# Fitting a helical minibinder to a leucine-rich repeat variant

Apolar side chains favor burial, while polar groups resist it unless a partner replaces the water they lose. A site that mixes the two requires a binder to satisfy both in one orientation. Here an 85-residue minibinder faces such a site on a leucine-rich repeat variant from a marine sediment metagenome. All structures and binding changes are computed predictions, not observations.

The target sequence, possibly one domain of the protein: MLKDVFKPAASKSNGSKTPKFYNQEKNRCIDDMATHSNAAVRSAIASNDHTPTKVLVSMLEKEQDKTVLRLAIMNDKMPRKAVAKFVNDESDRRVEWFADDSTMIKHFKQ

The starting binder: SEEAEALLDGAAEMYREARQNPKKIDELIRRYLEKAERVADPDALRRARRELERKRRIANREGNVEASLVLSLVLVILEKVLARR

Initially, binder helix 1 lies against target Val5, Phe6 and Phe21, while helix 4 runs past target Ala40, Ala44, Asn48 and His50. Each round applies swaps to the baseline, the best design so far, and only an improvement is carried forward.

## Round 1: p.Tyr15Val + p.Pro22Trp

Binder Tyr15 in helix 1 contacts target Phe6, and Pro22 in helix 2 contacts target Phe21. According to the prediction, these swaps make the binder much worse at holding the target.

Val15 meets target Val5 and Phe6, and Trp22 reaches target Cys29, but the binder shifts and its Asp26 loses a hydrogen bond to target Asn38. The bulky indole may displace helix 2.

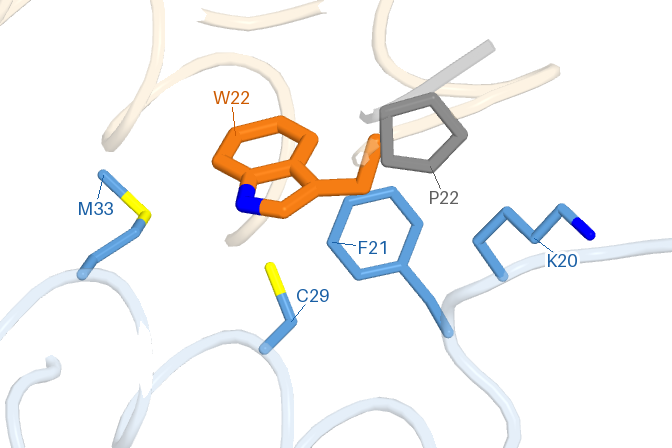
Binder p.Pro22Trp near target Phe21 and Cys29, with the old side chain gray, the new one orange and target residues blue. Dashes in these pictures mark polar contacts in a single prediction; the text follows the consensus of the predictions, so the two can differ.

## Round 2: p.Arg19Met + p.Leu69Thr + p.Leu73Glu

Binder Arg19 rests on target Phe21; in helix 4, Leu69 meets target Asn48 and Leu73 covers target Ala40 and Ala44. With these swaps in place, the binder is predicted to fall far below the baseline.

It docks differently, with Met19 on target Cys29, Thr69 on target Met33 and Ala44, and Glu73 hardly engaged. A carboxylate probably suits the alanine patch poorly.

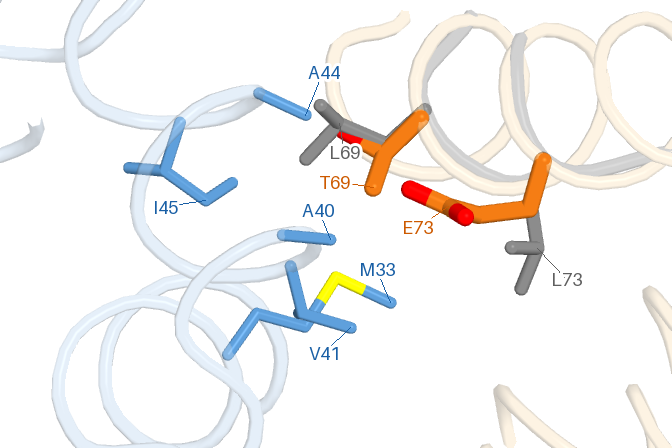
Binder p.Leu69Thr + p.Leu73Glu near target Met33, Ala40 and Ala44, with the old binder superimposed.

## Round 3: p.Ile29His + p.Val65Thr + p.Leu71Val

Binder Ile29 in helix 2 grazes target Asn38 and Val41, while Val65 and Leu71 in helix 4 meet target His50 and Phe6, respectively. The computed reading is probably a large loss in affinity.

No reliable bound arrangement emerges. Making two apolar side chains polar and shortening a third may sacrifice hydrophobic burial.

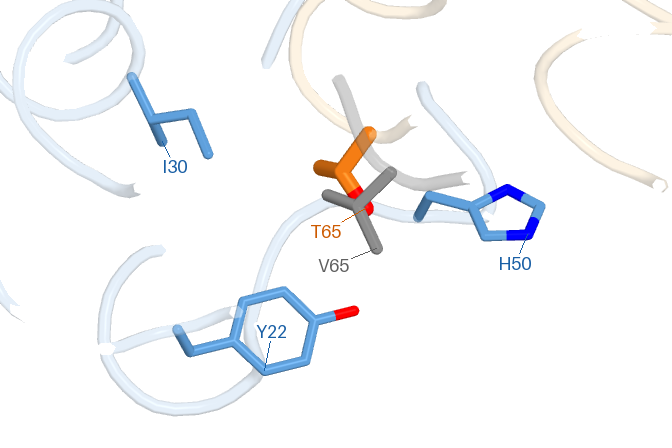
Binder p.Val65Thr near target Tyr22, Ile30 and His50.

## Round 4: p.Ala12Ile + p.Arg19Leu

In helix 1, binder Ala12 touches target Val5 and Arg19 touches target Phe21. Once these swaps are in the sequence, affinity is expected to be lower.

The binder shifts, and Ile12 spans target Val5 and Phe6 while Leu19 finds no lasting partner. The added packing apparently fails to repay what is lost.

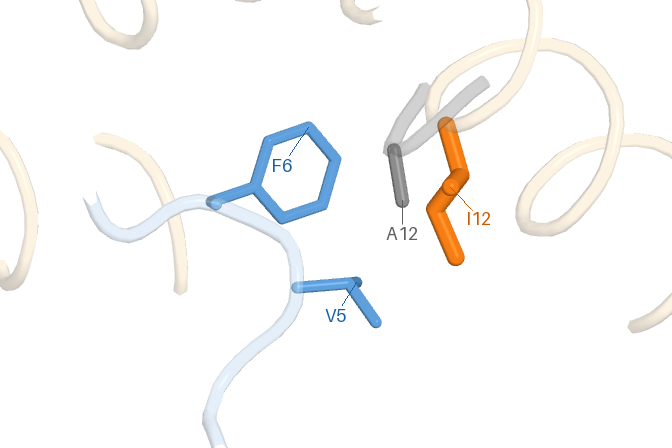
Binder p.Ala12Ile near target Val5 and Phe6.

## Round 5: p.Ile25Val + p.Leu71Phe

Binder Ile25 in helix 2 brushes target His36, and Leu71 lies against target Phe6. Predicted affinity is sharply diminished versus the baseline.

Val25 makes no stable contact, Phe71 keeps target Phe6, and a shift brings binder Val65 to target Lys26. The rigid ring may force a poorer fit, though the shortening at position 25 could also matter.

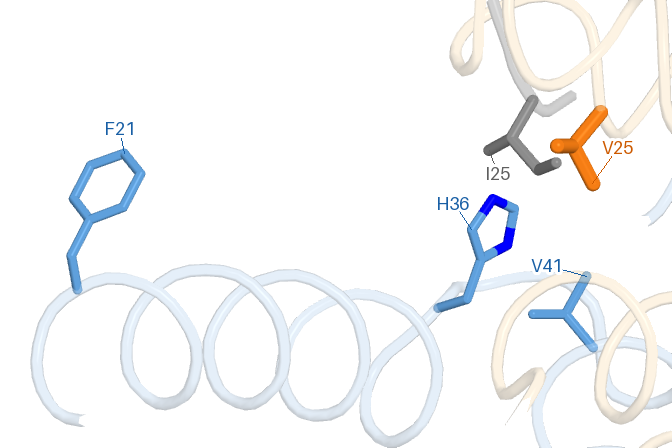
Binder p.Ile25Val near target Phe21, His36 and Val41.

## Round 6: p.Leu69Tyr + p.Val70Arg + p.Val76Phe

Along helix 4, binder Leu69 meets target Asn48, Val70 meets target Phe21, and Val76 meets target Ala40 and Ser43. Carrying these swaps, the binder is severely impaired in modelled binding.

Its placement is uncertain. Three larger side chains, one charged, may keep the helix from seating.

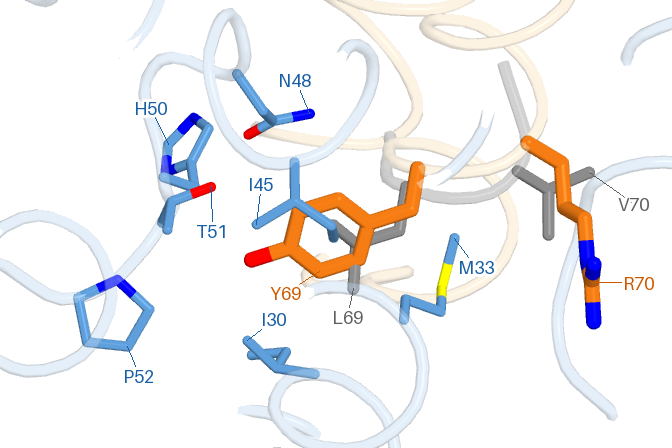
Binder p.Leu69Tyr + p.Val70Arg near target Ile30, Met33, Asn48 and His50.

## Round 7: p.Ala18Phe + p.Leu69Phe + p.Lys80Met

Binder Ala18 in helix 1 touches target Phe21, Leu69 touches target Asn48, and Lys80 in helix 4 has no regular partner. According to the prediction, the swaps make the binder better at holding the target, and it becomes the baseline.

In a shifted pose, Phe18 and Phe69 share target Ile30 and Met33, and Phe69 also covers target Ala44 and Ile45. Met80 only skims target Ala40, while binder Glu66 gains a salt bridge to target Lys26. Burying the apolar patch plausibly drives the gain, but no swap is tested alone.

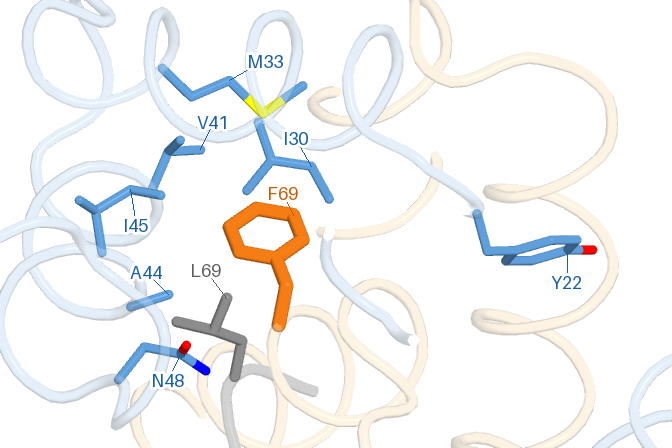
Binder p.Leu69Phe near target Ile30, Met33, Ala44 and Ile45.

## Round 8: p.Pro22Trp + p.Asn64Val + p.Glu66Tyr

Binder Pro22 now grazes target Cys29 and Met33, loop residue Asn64 hydrogen-bonds to the backbone of target Phe6, and Glu66 pairs with target Lys26. With these swaps in place, the binder is predicted to underperform the baseline by a wide margin.

No dependable complex results. Valine's side chain cannot hydrogen-bond and tyrosine lacks the charge for a salt bridge, so lost polar pairing is a possible cause.

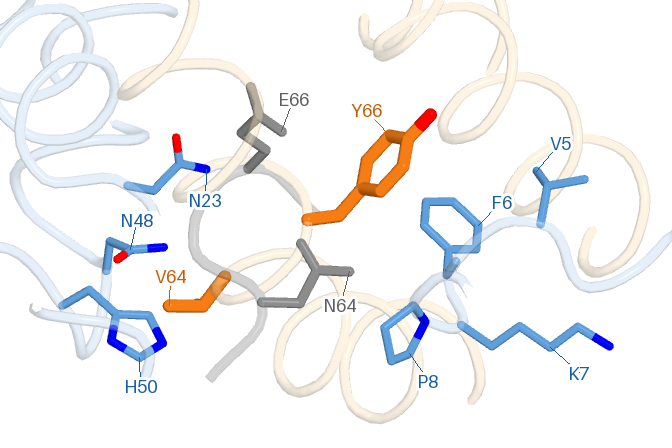
Binder p.Asn64Val + p.Glu66Tyr, laid onto the earlier pose, near target Phe6, Pro8 and His50.

## Round 9: p.Lys55Thr + p.Ala67Phe

Binder Lys55 in helix 3 and Ala67 in helix 4 both contact target Phe6. The computed reading is probably no real difference in affinity, so the baseline stands.

Both new residues keep that partner and add target Leu2, and Phe67 also reaches target Val5. However, binder Asn64 and Leu71 lose hold of target Phe6, so gains and losses may cancel.

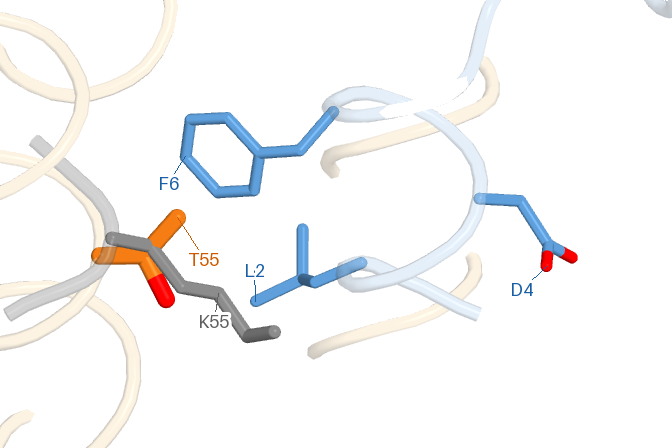
Binder p.Lys55Thr near target Leu2, Asp4 and Phe6.

## Round 10: p.Tyr15Ile + p.Asn60Thr + p.Ser72Phe

Binder Tyr15 covers target Val5 and Phe6, and Asn60 in helix 3 hydrogen-bonds to target Asp49 and His50. Binder Ser72 sits on target Ala44 and hydrogen-bonds to target Asn48. Once the swaps are made, expected affinity is far lower.

The binder cannot be placed with confidence. A phenyl ring probably crowds serine's niche, and threonine may not reproduce asparagine's bonds.

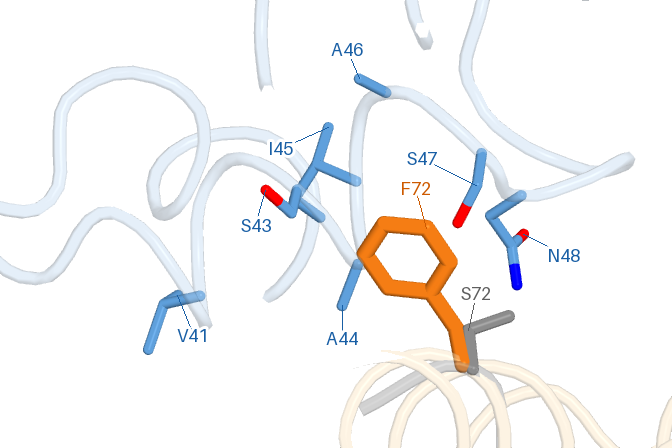
Binder p.Ser72Phe, laid onto the earlier pose, near target Ala44 and Asn48.

## Round 11: p.Met14Ala + p.Glu79Asp

Neither binder Met14 in helix 1 nor Glu79 in helix 4 touches the target consistently. Predicted affinity is improved over the baseline, and both swaps are kept.

The new residues also lack stable contacts. Elsewhere, binder Ile25 gains target Val41, Tyr15 loses target Val5, and Asn64 loses its bond to target Phe6. These contacts do not clearly explain the gain.

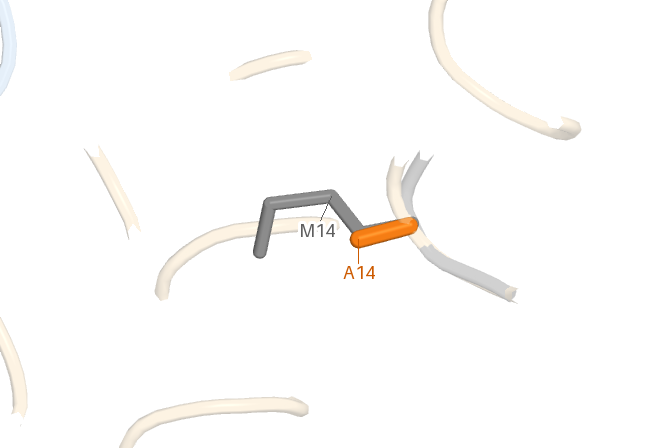
Binder p.Met14Ala, with the old binder superimposed and no target residue close enough to draw.

## Round 12: p.Asn60Lys + p.Phe69Met + p.Val76Ala

Binder Asn60 bonds to target Asp49 and His50, Phe69 covers the patch around target Met33, and Val76 meets target Ala40 and Ser43. Carrying these swaps, the binder is greatly impaired in predicted binding.

No trustworthy geometry is available. Disturbing a polar anchor and two packing positions together probably removes too much support.

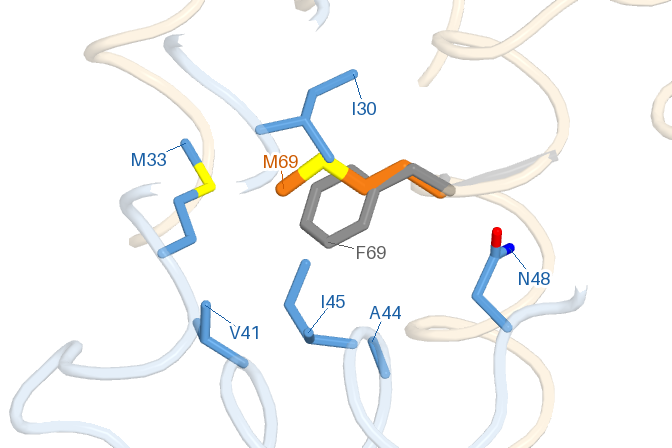
Binder p.Phe69Met, laid onto the earlier pose, near target Ile30, Met33 and Ile45.

## Round 13: p.Asp26Tyr + p.Asn64Val + p.Val65Tyr

Binder Asp26 hydrogen-bonds to target Asn38, Asn64 now lacks a steady partner, and Val65 meets target Asn27 and His50. According to the prediction, the swaps leave the binder far less able to hold the target.

The new contacts are unresolved. The tyrosines may be too bulky, and the bond to target Asn38 may be forfeited.

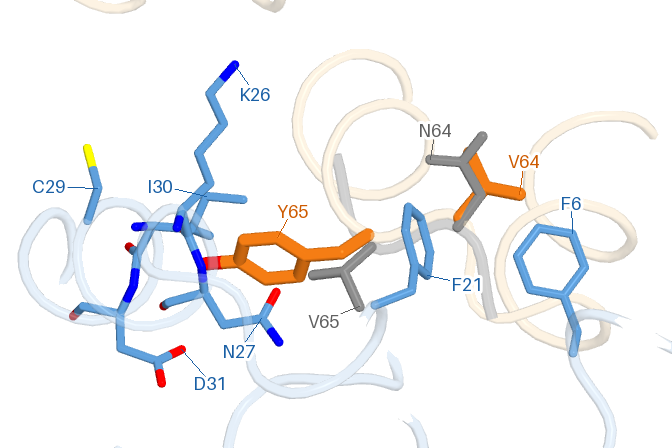
Binder p.Asn64Val + p.Val65Tyr, laid onto the earlier pose, near target Phe6, Lys26 and Asn27.

## Round 14: p.Glu66Lys + p.Ser68Asp + p.Phe69Trp

In helix 4, binder Glu66 pairs with target Lys26, Ser68 hydrogen-bonds to target Asn48, and Phe69 covers the apolar patch. With these swaps in place, the binder trails the baseline badly in computed affinity.

Lys66 moves to target Tyr22, Asp68 bonds to target His50, and Trp69 meets target Ile30 and His50, while binder Phe18 leaves the patch. Repulsion from target Lys26 and an oversized ring could both drive this shift.

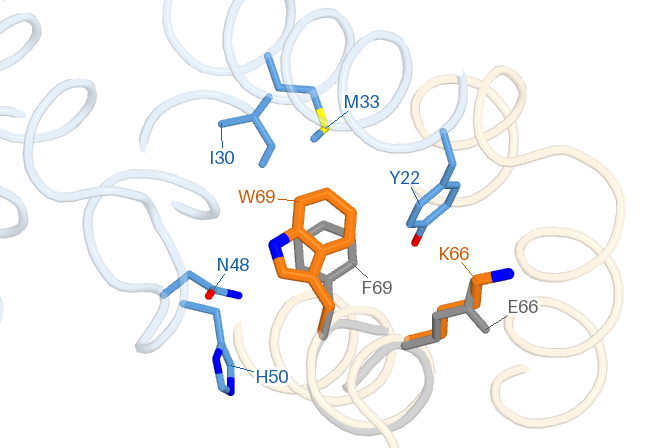
Binder p.Glu66Lys + p.Phe69Trp near target Tyr22, Ile30 and His50, with the old binder superimposed.

## Round 15: p.Arg19Glu + p.Asn64Val + p.Leu73Phe

Binder Arg19 skims target Lys26, Asn64 has no lasting contact, and Leu73 covers target Ala40 and Ala44. The computed reading is probably a steep drop in affinity.

Glu19 and Val64 make only glancing contacts. Phe73 spreads over target Met33, Val41, Ala44 and Ile45, but the binder shifts and its Phe18 loses target Ile30 and Met33. The new ring seems to displace existing packing.

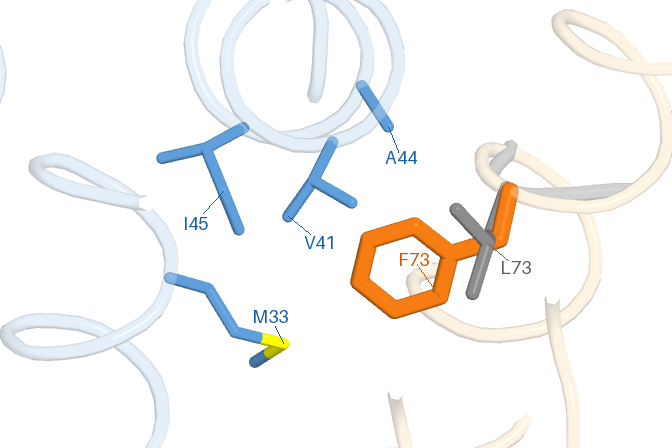
Binder p.Leu73Phe near target Met33, Val41, Ala44 and Ile45, with the old binder superimposed.

## Round 16: p.Pro22Ile + p.Ile29Trp

In helix 2, binder Pro22 lightly touches target Cys29 and Met33, and Ile29 grazes target Asn38 and Val41. Once both swaps are present, affinity is predicted to be much lower.

Ile22 settles on target Cys29 and Trp29 on target Asn38 and Ala40, but binder Phe18 and Phe69 both lose target Ile30. Bulk on helix 2 may lever the rings out of position.

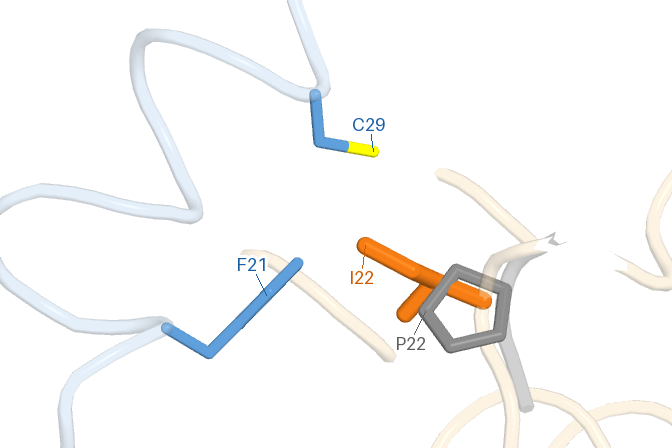
Binder p.Pro22Ile near target Phe21 and Cys29, with the old binder superimposed.

## Round 17: p.Ile25Met + p.Val65Ile + p.Glu66Trp

Binder Ile25 contacts target Met33, His36 and Val41; Val65 meets target Asn27 and His50; and Glu66 pairs with target Lys26. Modelled affinity is greatly diminished versus the baseline.

Met25 loses target His36, Ile65 meets target Lys26 and His50, and Trp66 lies across target Lys26, Cys29 and Met33. Losing the salt bridge and shifting binder Phe18 off its patch likely outweigh the new packing.

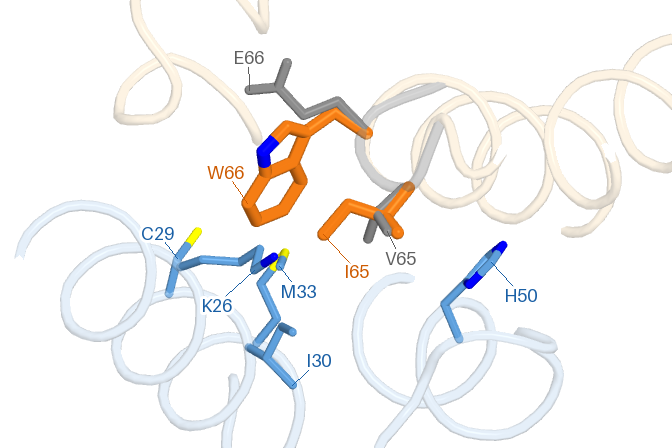
Binder p.Val65Ile + p.Glu66Trp near target Lys26, Met33 and His50, with the old binder superimposed.

## Round 18: p.Asn21Asp + p.Arg30Glu + p.Glu62Arg

Binder Asn21 in a loop, Arg30 in helix 2 and Glu62 in helix 3 all lack persistent target contacts. Predicted affinity is roughly retained, and the baseline stays.

Of the three, only Arg62 engages, meeting target Pro8. As the pose shifts, binder Ala67 gains target Phe6 and Phe18 loses target Ile30, perhaps an even exchange.

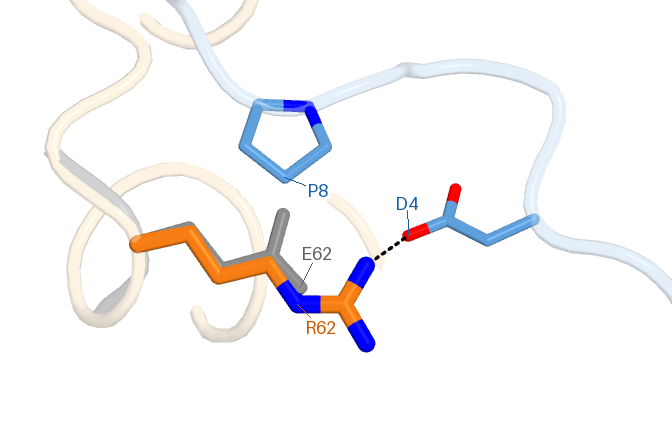
Binder p.Glu62Arg near target Asp4 and Pro8, with the old binder superimposed.

## Round 19: p.Arg16Gln + p.Ile29Thr + p.Glu62Gln

Binder Arg16 in helix 1 and Glu62 have no regular partners, while Ile29 grazes target Asn38 and Val41. Carrying these swaps, the binder is improved in predicted binding and becomes the baseline.

Gln16 brushes target Val5, Thr29 skims target Asn38, Ala40 and Val41, and Gln62 rests on target Pro8. Binder Tyr15 regains target Val5, and Ala67 regains target Phe6. A closer fit to the target's N-terminal segment may help, although similar contacts with target Pro8 and Phe6 bring no net gain in round 18.

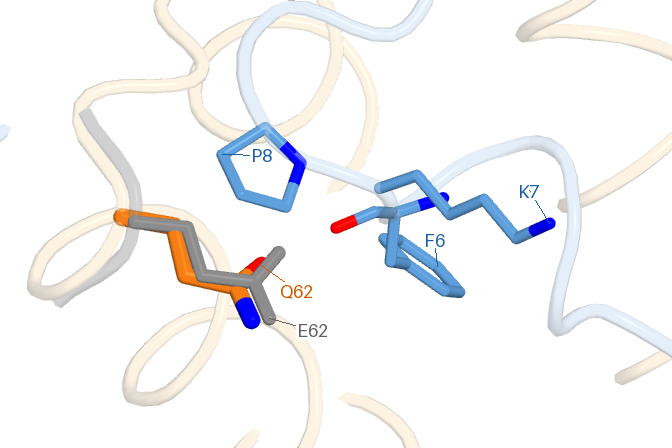
Binder p.Glu62Gln near target Phe6, Lys7 and Pro8, with the old binder superimposed.

## The resulting design

The best design combines the swaps of rounds 7, 11 and 19. It is predicted to bind far better than the starting binder, with a confidently modelled interface.

Its sequence: SEEAEALLDGAAEAYQEFRQNPKKIDELTRRYLEKAERVADPDALRRARRELERKRRIANRQGNVEASFVLSLVLVILDMVLARR

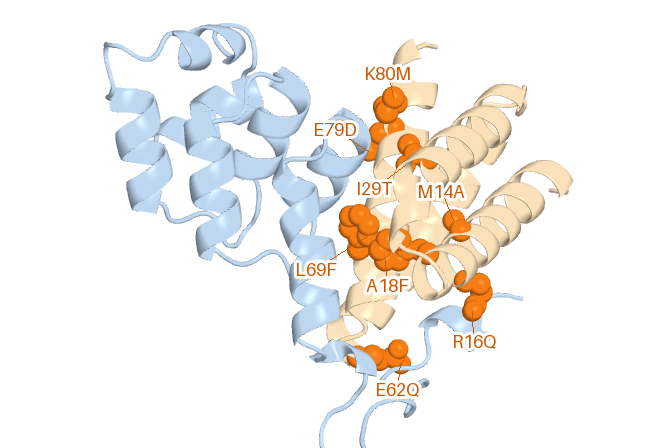
The final complex, with the target pale blue, the binder pale orange and side chains that differ from the start as orange spheres.

## What this target wants from a binder

The predictions favor phenylalanines at binder positions 18 and 69 over target Ile30 and Met33, with Phe69 extending to target Ala44 and Ile45. Medium-sized aliphatic residues complete the cover: binder Ile25 against target Met33, His36 and Val41, and binder Leu73 and Val76 around target Ala40. Binder Tyr15, Ala67, Leu71 and Gln62 hold the target's N-terminal segment, where some exchange of contacts appears tolerated.

The favored polar partners are binder Glu66 for target Lys26, binder Asp26 for target Asn38, binder Ser68 and Ser72 for target Asn48, and binder Asn60 for target Asp49 and His50.

The predictions disfavor removing those partners, placing a carboxylate at binder position 73, or adding bulk at binder positions 22, 29, 65, 72 and 73. Every variant with tyrosine, tryptophan, methionine or threonine at binder position 69 also fares poorly. Because the swaps come in groups, these preferences remain inferences, but they suggest that a new contact is worth little if it unseats the phenylalanine pair or the polar bonds around it.